# Side-chain replacements in a nanobody against a GIY-YIG domain

This site on a GIY-YIG domain-containing protein from Xanthomonadales posed a mixed chemical problem. A binder had to cover leucine-rich surface on strands and neighbouring helices while accommodating polar backbone groups and nearby charges. All structures and outcomes here were computed predictions, not measurements.

Target sequence: MKRDLVTATPAADAASQSPEADGAWCLYLIECRNGSYYAGITNRLDARYAAHVAGRGARYTRANPPLRLLGFRRYPDRASASRAEWQIKQLPRKRKLAFLLADSSQ

Starting nanobody: EVQLVESGGGLVQPGRSLTLSCAASGFTLSGSYSGWYRQAPGKQRELVAAITDGFTYDADSVKGRFTISRDNAKNSIYLQMNSLRPEDTALYYCAAQNLSRFKTYWGQGTQVTVSS

Structure prediction before any mutation:
């Protein structure tokens, strides 16, 4: 019964929808080779992460190359993604992943 | 294609235990981030516990009571819930991120009701 009820009428639960069509902006977290975490926002995560890996991303990740993408969290608009970016930068390293994995229904 | 199916919810008395299960198909849980979320009526969906290769996380509200685990051979994650309280009453969802496709998948949810 996978498709008939859950995917056919997705009106209220944005977190279960196609992320590319809905809330294109996301916050993402990269673990860099030097052990640091780099936080950023984008509306094109696939292209943005590829740019970081290729050395064409941010100045920070050119100096400290990406080791892995730790995860991402979607937001309804750029303003809310920007607020989340500021918030994650305030958190201790060990709390950043939990923040990133929280539901973005706000 | 991708499907996450939760089970194990039910009505239980305070102080009792439940184990939730989430079986994944069309997607391999190893090498990804997955976890349990819950949503009580009128509240936002919140992260309860998460698991990755090498790490687990538990929310402060459930620390010491809930334990997440993963069985890669069964492509499943579990939530052991001990010392259940009425405030744990919620719809519990399994979720997983496919980092190579940059997508988050959600299950349909399983209801846990803690009441006398």
């Amino acid at each position: 019964m996978k498709r008939d009820l859950v995917t056919a009428t997705p009106a209220a639960d944005a977190a279960s929808q196609s992320p590319e069509a809905d809330g294109a902006w996301c916050l993402y977290l990269i673990e860099c080779r030097n052990g640091s975490y780099y936080a950023g926002i984008t509306n094109r995560l696939d292209a943005r992460y590829a740019a970081h890996v290729a050395g064409r991303g941010a100045r920070y990740t050119r100096a400290n190359p990406p080791l892995r993408l730790l995860g991402f969290r979607r937001y309804p608009d750029r303003a809310s993604a920007s607020r989340a970016e500021w918030q994650i930068k305030q958190l201790p390293r060990k709390r950043k992943l939990a923040f990133l994995l929280a539901d973005s229904s706000q | 294609e991708v499907q996450l199916v939760e089970s194990g919810g039910g009505l239980v008395q305070p102080g009792r235990s439940l184990t939730l299960s989430c079986a994944a198909s069309g997607f391999t849980l190893s090498g990804s981030y997955s976890g349990w979320y819950r949503q009580a009526p009128g509240k936002q969906r919140e992260l309860v516990a998460a698991i990755t290769d090498g790490f687990t996380y538990d929310a402060d509200s459930v620390k010491g009571r809930f334990t997440i685990s993963r069985d890669n051979a069964k492509n499943s994650i579990y939530l052991q819930m001990n010392s259940l309280r009425p405030e744990d009453t919620a719809l519990y969802y399994c979720a997983a991120q496919n980092l190579s496709r940059f997508k988050t998948y959600w299950g349909q949810g399983t209801q846990v009701t803690v009441s006398s």

Numbering is sequential along each chain and follows no antibody scheme. At the start, binder Tyr33 and Gln97 hydrogen-bonded to the backbone of target Leu70 and Phe72, respectively, while binder Phe102 lay against target Leu45, Asp46 and Leu69. Each round was built on the running best and compared with it.

## Round 1: F102N

With F102N in the binder, the complex was predicted to be less stable. The CDR3 phenylalanine had covered target Leu45, Asp46 and Leu69, with a backbone hydrogen bond to Arg74. The variant could not be placed reliably, so lost hydrophobic burial was only a plausible explanation. The starting design remained the running best.

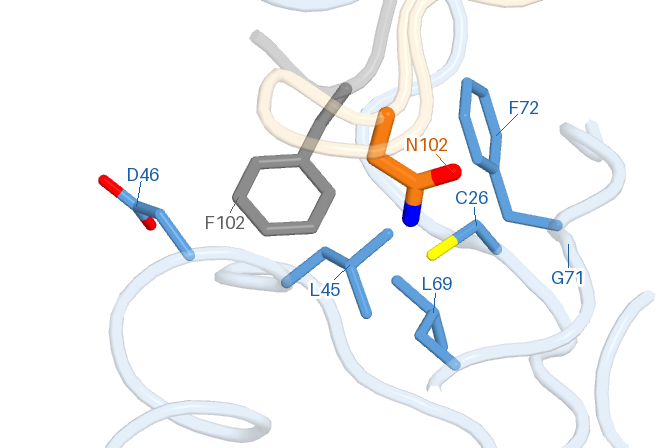
F102N overlaid on the earlier pose near target Leu45, Asp46 and Leu69, with the old side chain gray, the new one orange and target residues blue. Dashes in these pictures mark polar contacts in a single prediction; some don't hold up in repeat predictions, and the text doesn't count them.

## Round 2: Y33S and Y57A

For the Y33S/Y57A variant, predicted binding improved greatly. In CDR1, Ser33 kept the hydrogen bond to target Leu70 and the contact with Leu101, but gave up packing against Leu70 and Gly71. In CDR2, Ala57 only grazed target Ala98, where tyrosine had rested.

The nanobody shifted, bringing its Thr52 and Phe55 onto target Leu97. Removing bulk may have allowed a better fit, though neither replacement could be credited alone. Both were carried forward.

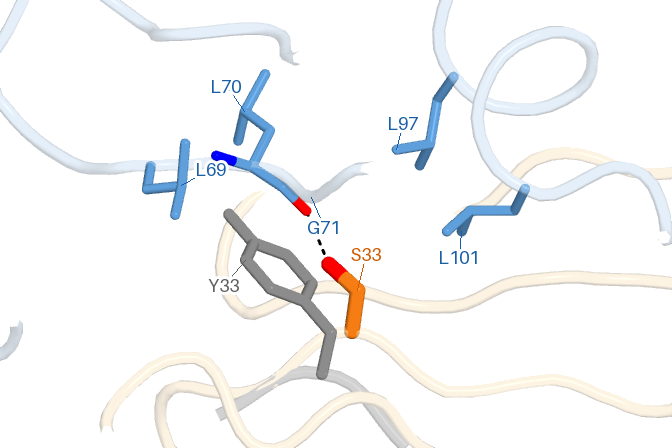
Y33S beside target Leu70, Gly71, Leu97 and Leu101.

## Round 3: S33L and Q97N

For S33L with Q97N, computed binding was far lower. Leu33 reached target Leu97, Leu100 and Leu101 but lost the hydrogen bond to Leu70, and the pose moved. Asn97 in CDR3 preserved glutamine's interactions with target Phe72, making position 33 the likelier cause. Neither was kept.

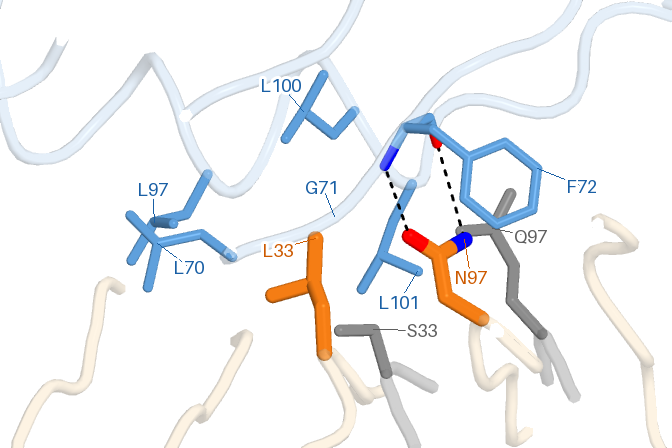
S33L and Q97N among target Leu70, Phe72, Leu97 and Leu101.

## Round 4: A50S

Introducing A50S lowered the modelled affinity. In CDR2, Ala50 had brushed target Leu97 and Leu101, whereas serine brushed only Leu101. A hydroxyl beside leucines may have been costly to desolvate, but such faint contacts explained little. Alanine stayed.

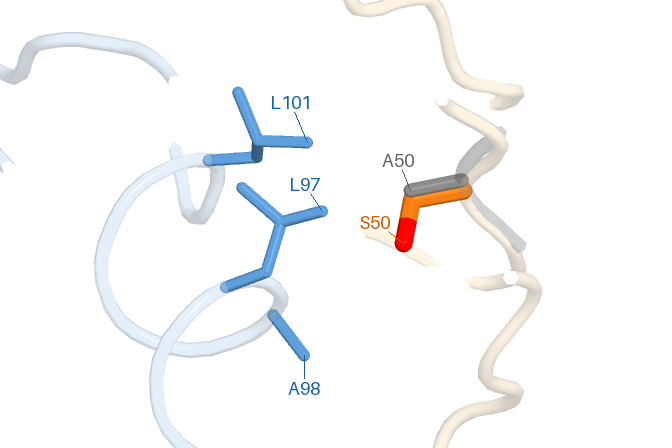
A50S near target Leu97, Ala98 and Leu101.

## Round 5: L99F

The L99F variant gained predicted affinity. In the running best, this CDR3 leucine already lay along target Leu69, Leu70, Gly71 and Phe72, and phenylalanine met the same residues. A flat ring plausibly covered the strand better where glycine left it exposed. Elsewhere, binder Phe55 gained contact with target Tyr37, and binder Ser33 left target Leu101. L99F joined the running best.

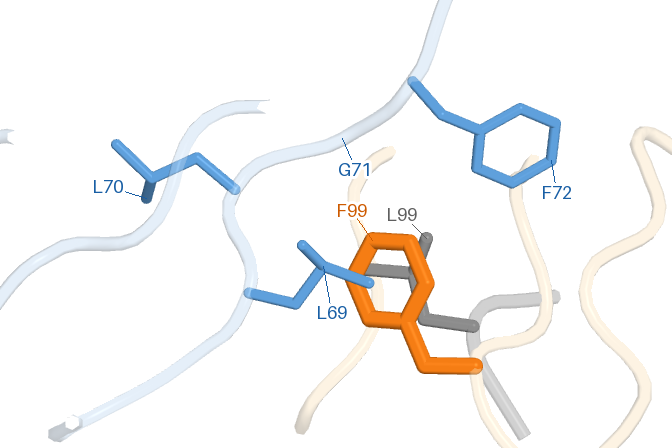
L99F along target Leu69, Leu70, Gly71 and Phe72.

## Round 6: S33L

Once the binder acquired S33L alone, the modelled complex was far less stable. Leucine traded the hydrogen bond to target Leu70 for packing against Leu100 and Leu101. The binder shifted, its Asp60 losing the salt bridge to target Arg95 and its Phe55 leaving target Tyr37. New hydrophobic contact apparently could not repay those losses, so serine stayed.

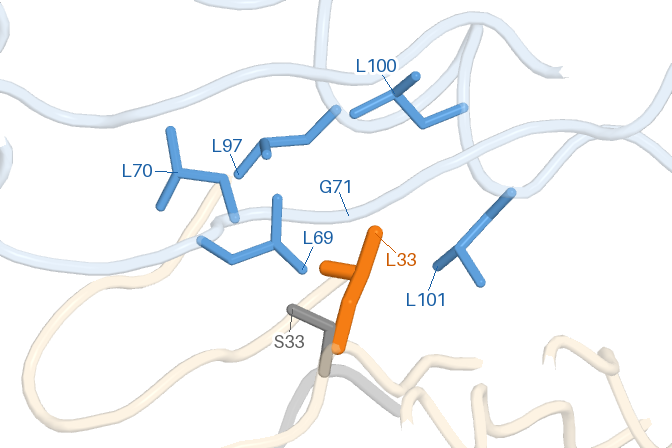
S33L with target Leu70, Leu100 and Leu101.

## Round 7: F99V and F102L

For the F99V/F102L variant, binding was expected to deteriorate. Val99 no longer reached target Leu70. Leu102 held on to target Leu45 and Arg74 but exchanged Asp46, Tyr49 and Leu69 for Cys26 and Phe72. Smaller aliphatic groups probably covered these surfaces less well than rings, though their effects could not be separated. Both were dropped.

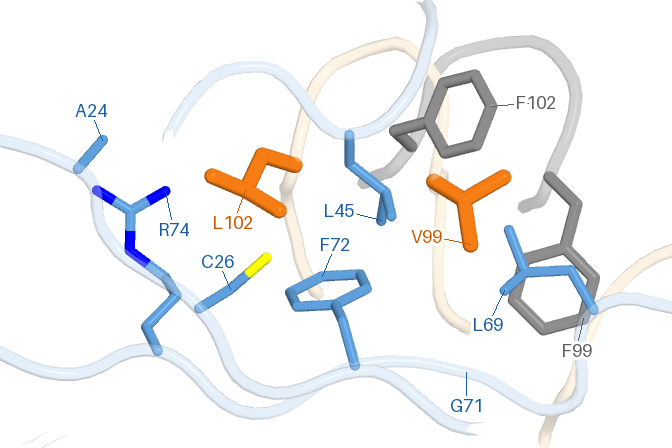
F99V and F102L near target Cys26, Leu45, Leu69 and Phe72.

## Round 8: K103Y

For K103Y, predicted binding was lower. The CDR3 lysine had only skimmed target Phe72. Tyrosine found target Gln17, but the pose changed and binder Phe102 lost target Leu69. The peripheral contact may have come at the expense of a central one, and Lys103 stayed.

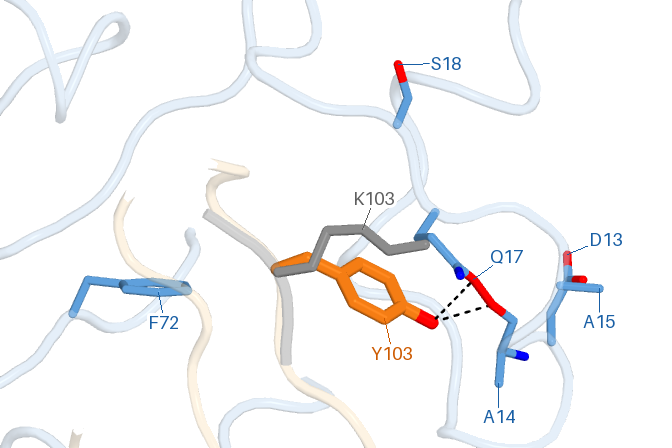
K103Y near target Gln17 and Phe72, with the old binder overlaid on the new pose.

## Round 9: S33F and N98R

Introducing S33F and N98R sharply lowered the computed affinity. Phe33 touched target Leu101 but lacked the hydrogen bond to Leu70, while CDR3 position 98 stayed at the fringe of target Phe72. In the altered pose, binder Thr52 lost target Leu97, and binder Phe102 lost target Asp46 and Leu69. This fitted round 6, although arginine may also have contributed. Neither was retained.

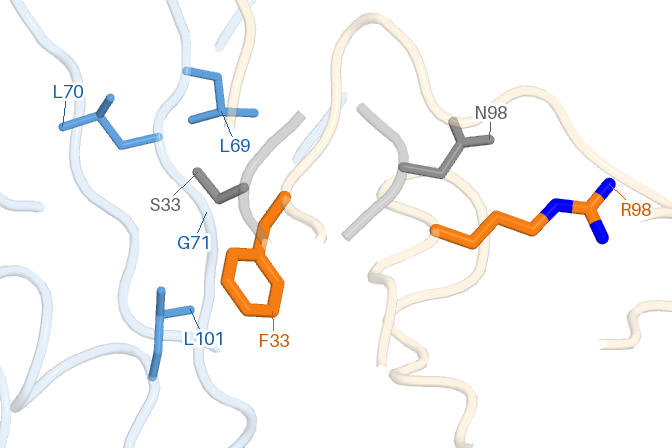
S33F and N98R with target Leu69, Leu70, Gly71 and Leu101.

## Round 10: F55V and F102W

The F55V/F102W variant roughly kept its predicted affinity. Val55 retained target Leu97 but lost target Tyr37. Trp102 covered the same patch as phenylalanine and added target Phe72, without the backbone bond to Arg74. As the binder shifted, its Asp53 met target Arg68 and its Phe99 left target Leu70. Gains and losses may have cancelled, and the running best stood.

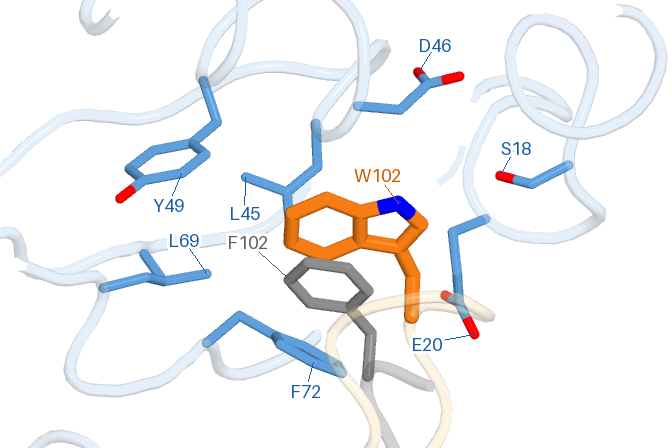
F102W against target Leu45, Asp46, Tyr49, Leu69 and Phe72.

## Round 11: S33L and F102N

With S33L and F102N together, the complex was predicted to be much less stable. Leu33 again swapped the bond to target Leu70 for nonpolar contacts in a shifted pose. Asn102 touched only target Phe72, abandoning the Leu45 patch and the bond to Arg74. Each replacement had already fared poorly alone, and the pair was discarded.

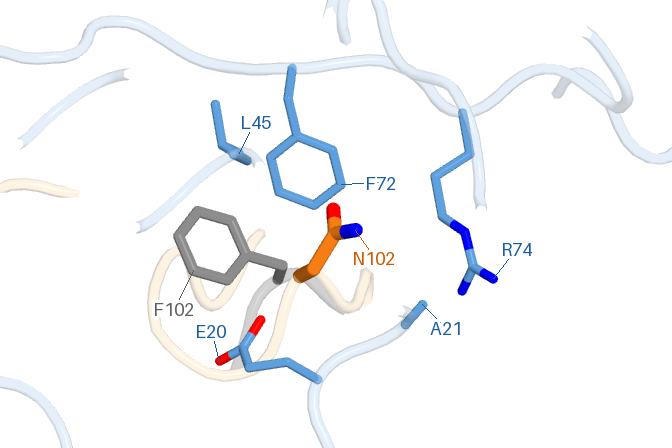
F102N near target Leu45, Phe72 and Arg74, with the old binder overlaid on the new pose.

## Round 12: Q97Y

For the Q97Y variant, modelled binding deteriorated severely. Glutamine had both leaned on target Phe72 and hydrogen-bonded to its backbone. A rigid, bulky tyrosine might not have fitted that geometry, but no dependable pose emerged to check this. Gln97 stayed.

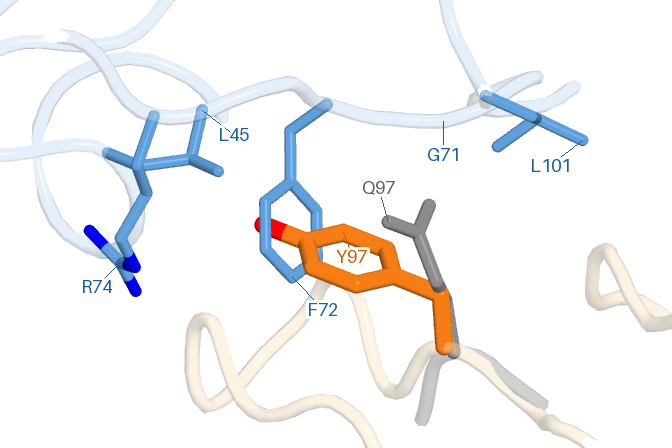
Q97Y overlaid on the earlier pose beside target Gly71, Phe72 and Arg74.

## Round 13: T104M

For T104M, expected binding was lower. This CDR3 position went from a glancing contact with target Phe72 to an equally faint one with Gln106, and the pose moved. The contacts did not explain the result, and threonine was kept.

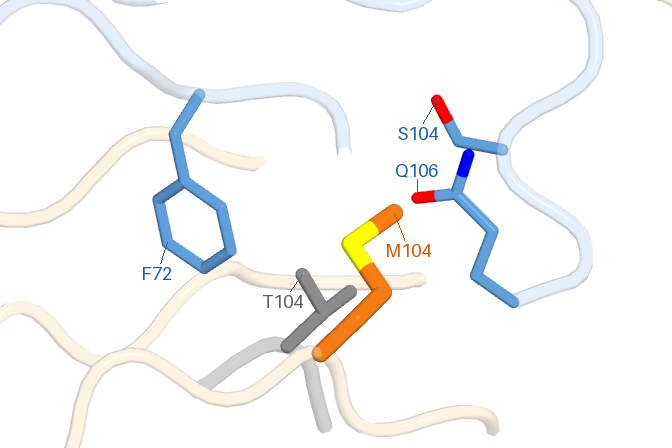
T104M near target Phe72, Ser104 and Gln106.

## Round 14: F99L and T104S

Introducing F99L and T104S reduced the predicted affinity. Leu99 lost target Gly71, while Ser104, like threonine, hardly met target Phe72. Binder Tyr37 gained packing against target Leu101. The result agreed with the preference for a ring in round 5, though T104S could have shared responsibility. Neither was adopted.

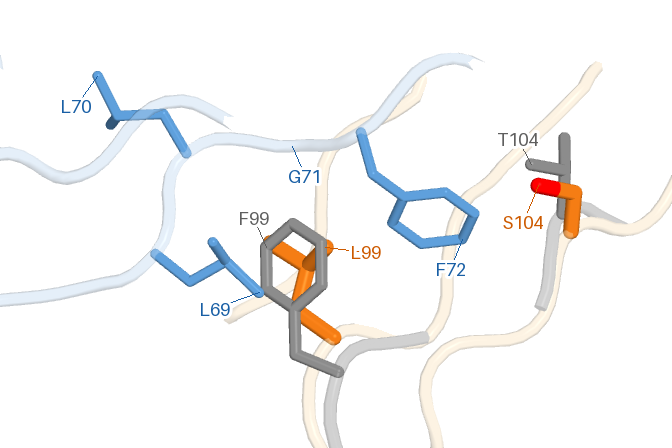
F99L and T104S with target Leu69, Leu70, Gly71 and Phe72.

## Round 15: D53Y and Q97A

The D53Y/Q97A variant lost a great deal of computed affinity. In CDR2, Asp53 had only grazed target Arg68, whereas Gln97 had bonded to the backbone of target Phe72. Removing the glutamine amide was a reasonable suspect, but the paired replacements and an uncertain pose left the cause open. Both were set aside.

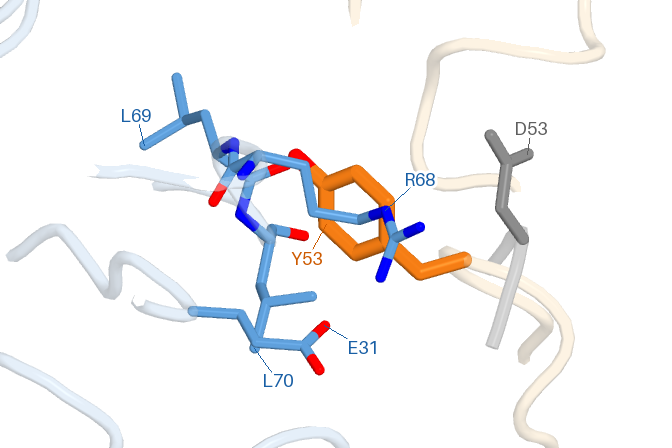
D53Y overlaid on the earlier pose near target Glu31, Arg68 and Leu70.

## Round 16: F102R

When the binder acquired F102R, the complex was computed to be less stable. Arginine kept target Leu45 and the backbone bond to Arg74, touched Phe72, and hydrogen-bonded to the backbones of Ala24 and Asn43. However, it lost target Asp46, Tyr49 and Leu69 and put positive charge beside Arg74. Repulsion and lost packing probably outweighed the new bonds, so Phe102 stayed.

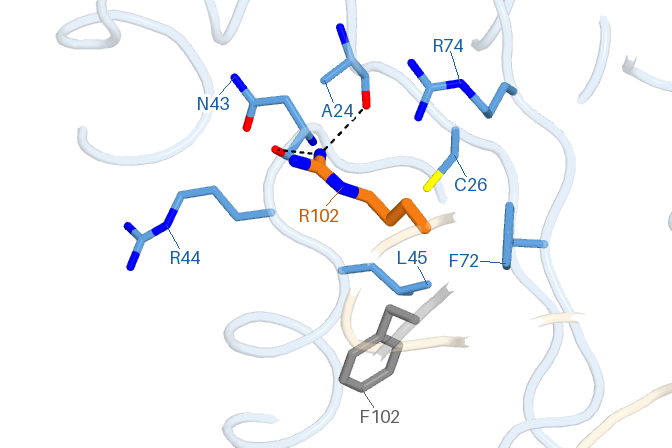
F102R among target Ala24, Asn43, Leu45, Phe72 and Arg74.

## Round 17: T52D

For the T52D variant, predicted binding weakened. The CDR2 threonine had nestled against target Leu70 and Leu97, which aspartate scarcely reached. The pose shifted, and binder Phe55 lost target Tyr37. A carboxylate was presumably ill suited to these leucines, and Thr52 was retained.

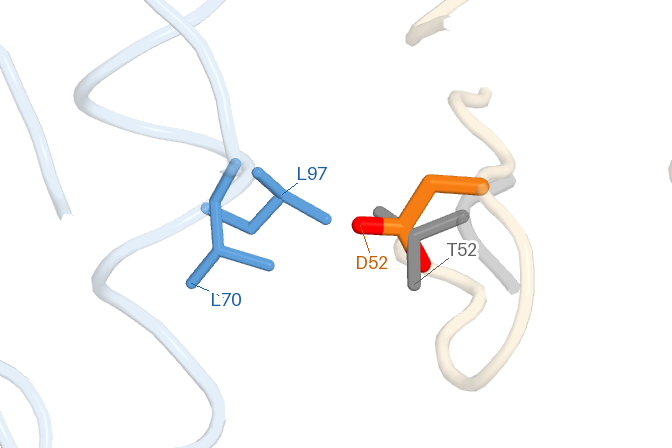
T52D beside target Leu70 and Leu97.

## The resulting design

The overall best carried Y33S, Y57A and L99F. Its predicted binding was far better than that of the start, with moderate confidence in the modelled interface.

Final nanobody: EVQLVESGGGLVQPGRSLTLSCAASGFTLSGSSSGWYRQAPGKQRELVAAITDGFTADADSVKGRFTISRDNAKNSIYLQMNSLRPEDTALYYCAAQNFSRFKTYWGQGTQVTVSS

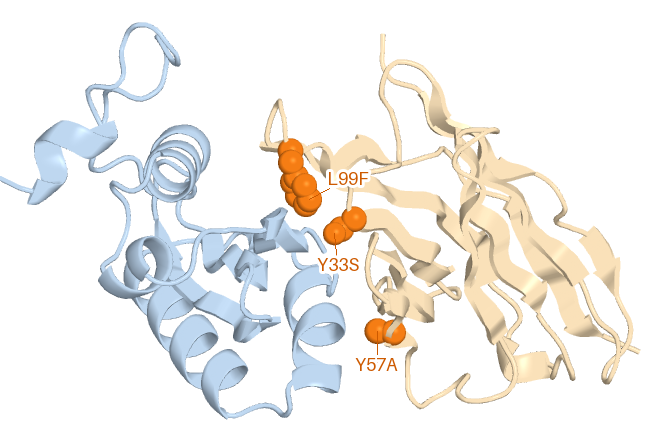
The whole final complex, with the target pale blue, the binder pale orange and the Y33S, Y57A and L99F side chains as orange spheres.

## What this target wants from a binder

The predictions favored hydrogen bonds to the target's strand backbone, from binder Ser33 to target Leu70 and from binder Gln97 to target Phe72. Around these they favored aromatic cover, with binder Phe99 along the strand and Phe102 on the patch formed by target Leu45, Asp46, Tyr49 and Leu69. Tryptophan at 102 appeared tolerable, though it was tried only alongside F55V.

In CDR2, the preferred design placed Thr52 and Phe55 against target Leu97 and had small alanines at 50 and 57. Its framework supplied salt bridges from Arg45 to target Asp103 and from Asp60 to target Arg95, plus contacts from binder Tyr37, Leu47 and Trp106. None of those framework positions was varied.

On the binder, the predictions argued against bulky hydrophobes at 33, tyrosine at 97, smaller aliphatic groups at 99, asparagine or arginine at 102, and added polarity at 50 or 52. Even at the interface's edge, Tyr103 and Met104 were disfavored. New contacts generally failed to help when they came at the cost of the strand hydrogen bonds or the aromatic packing.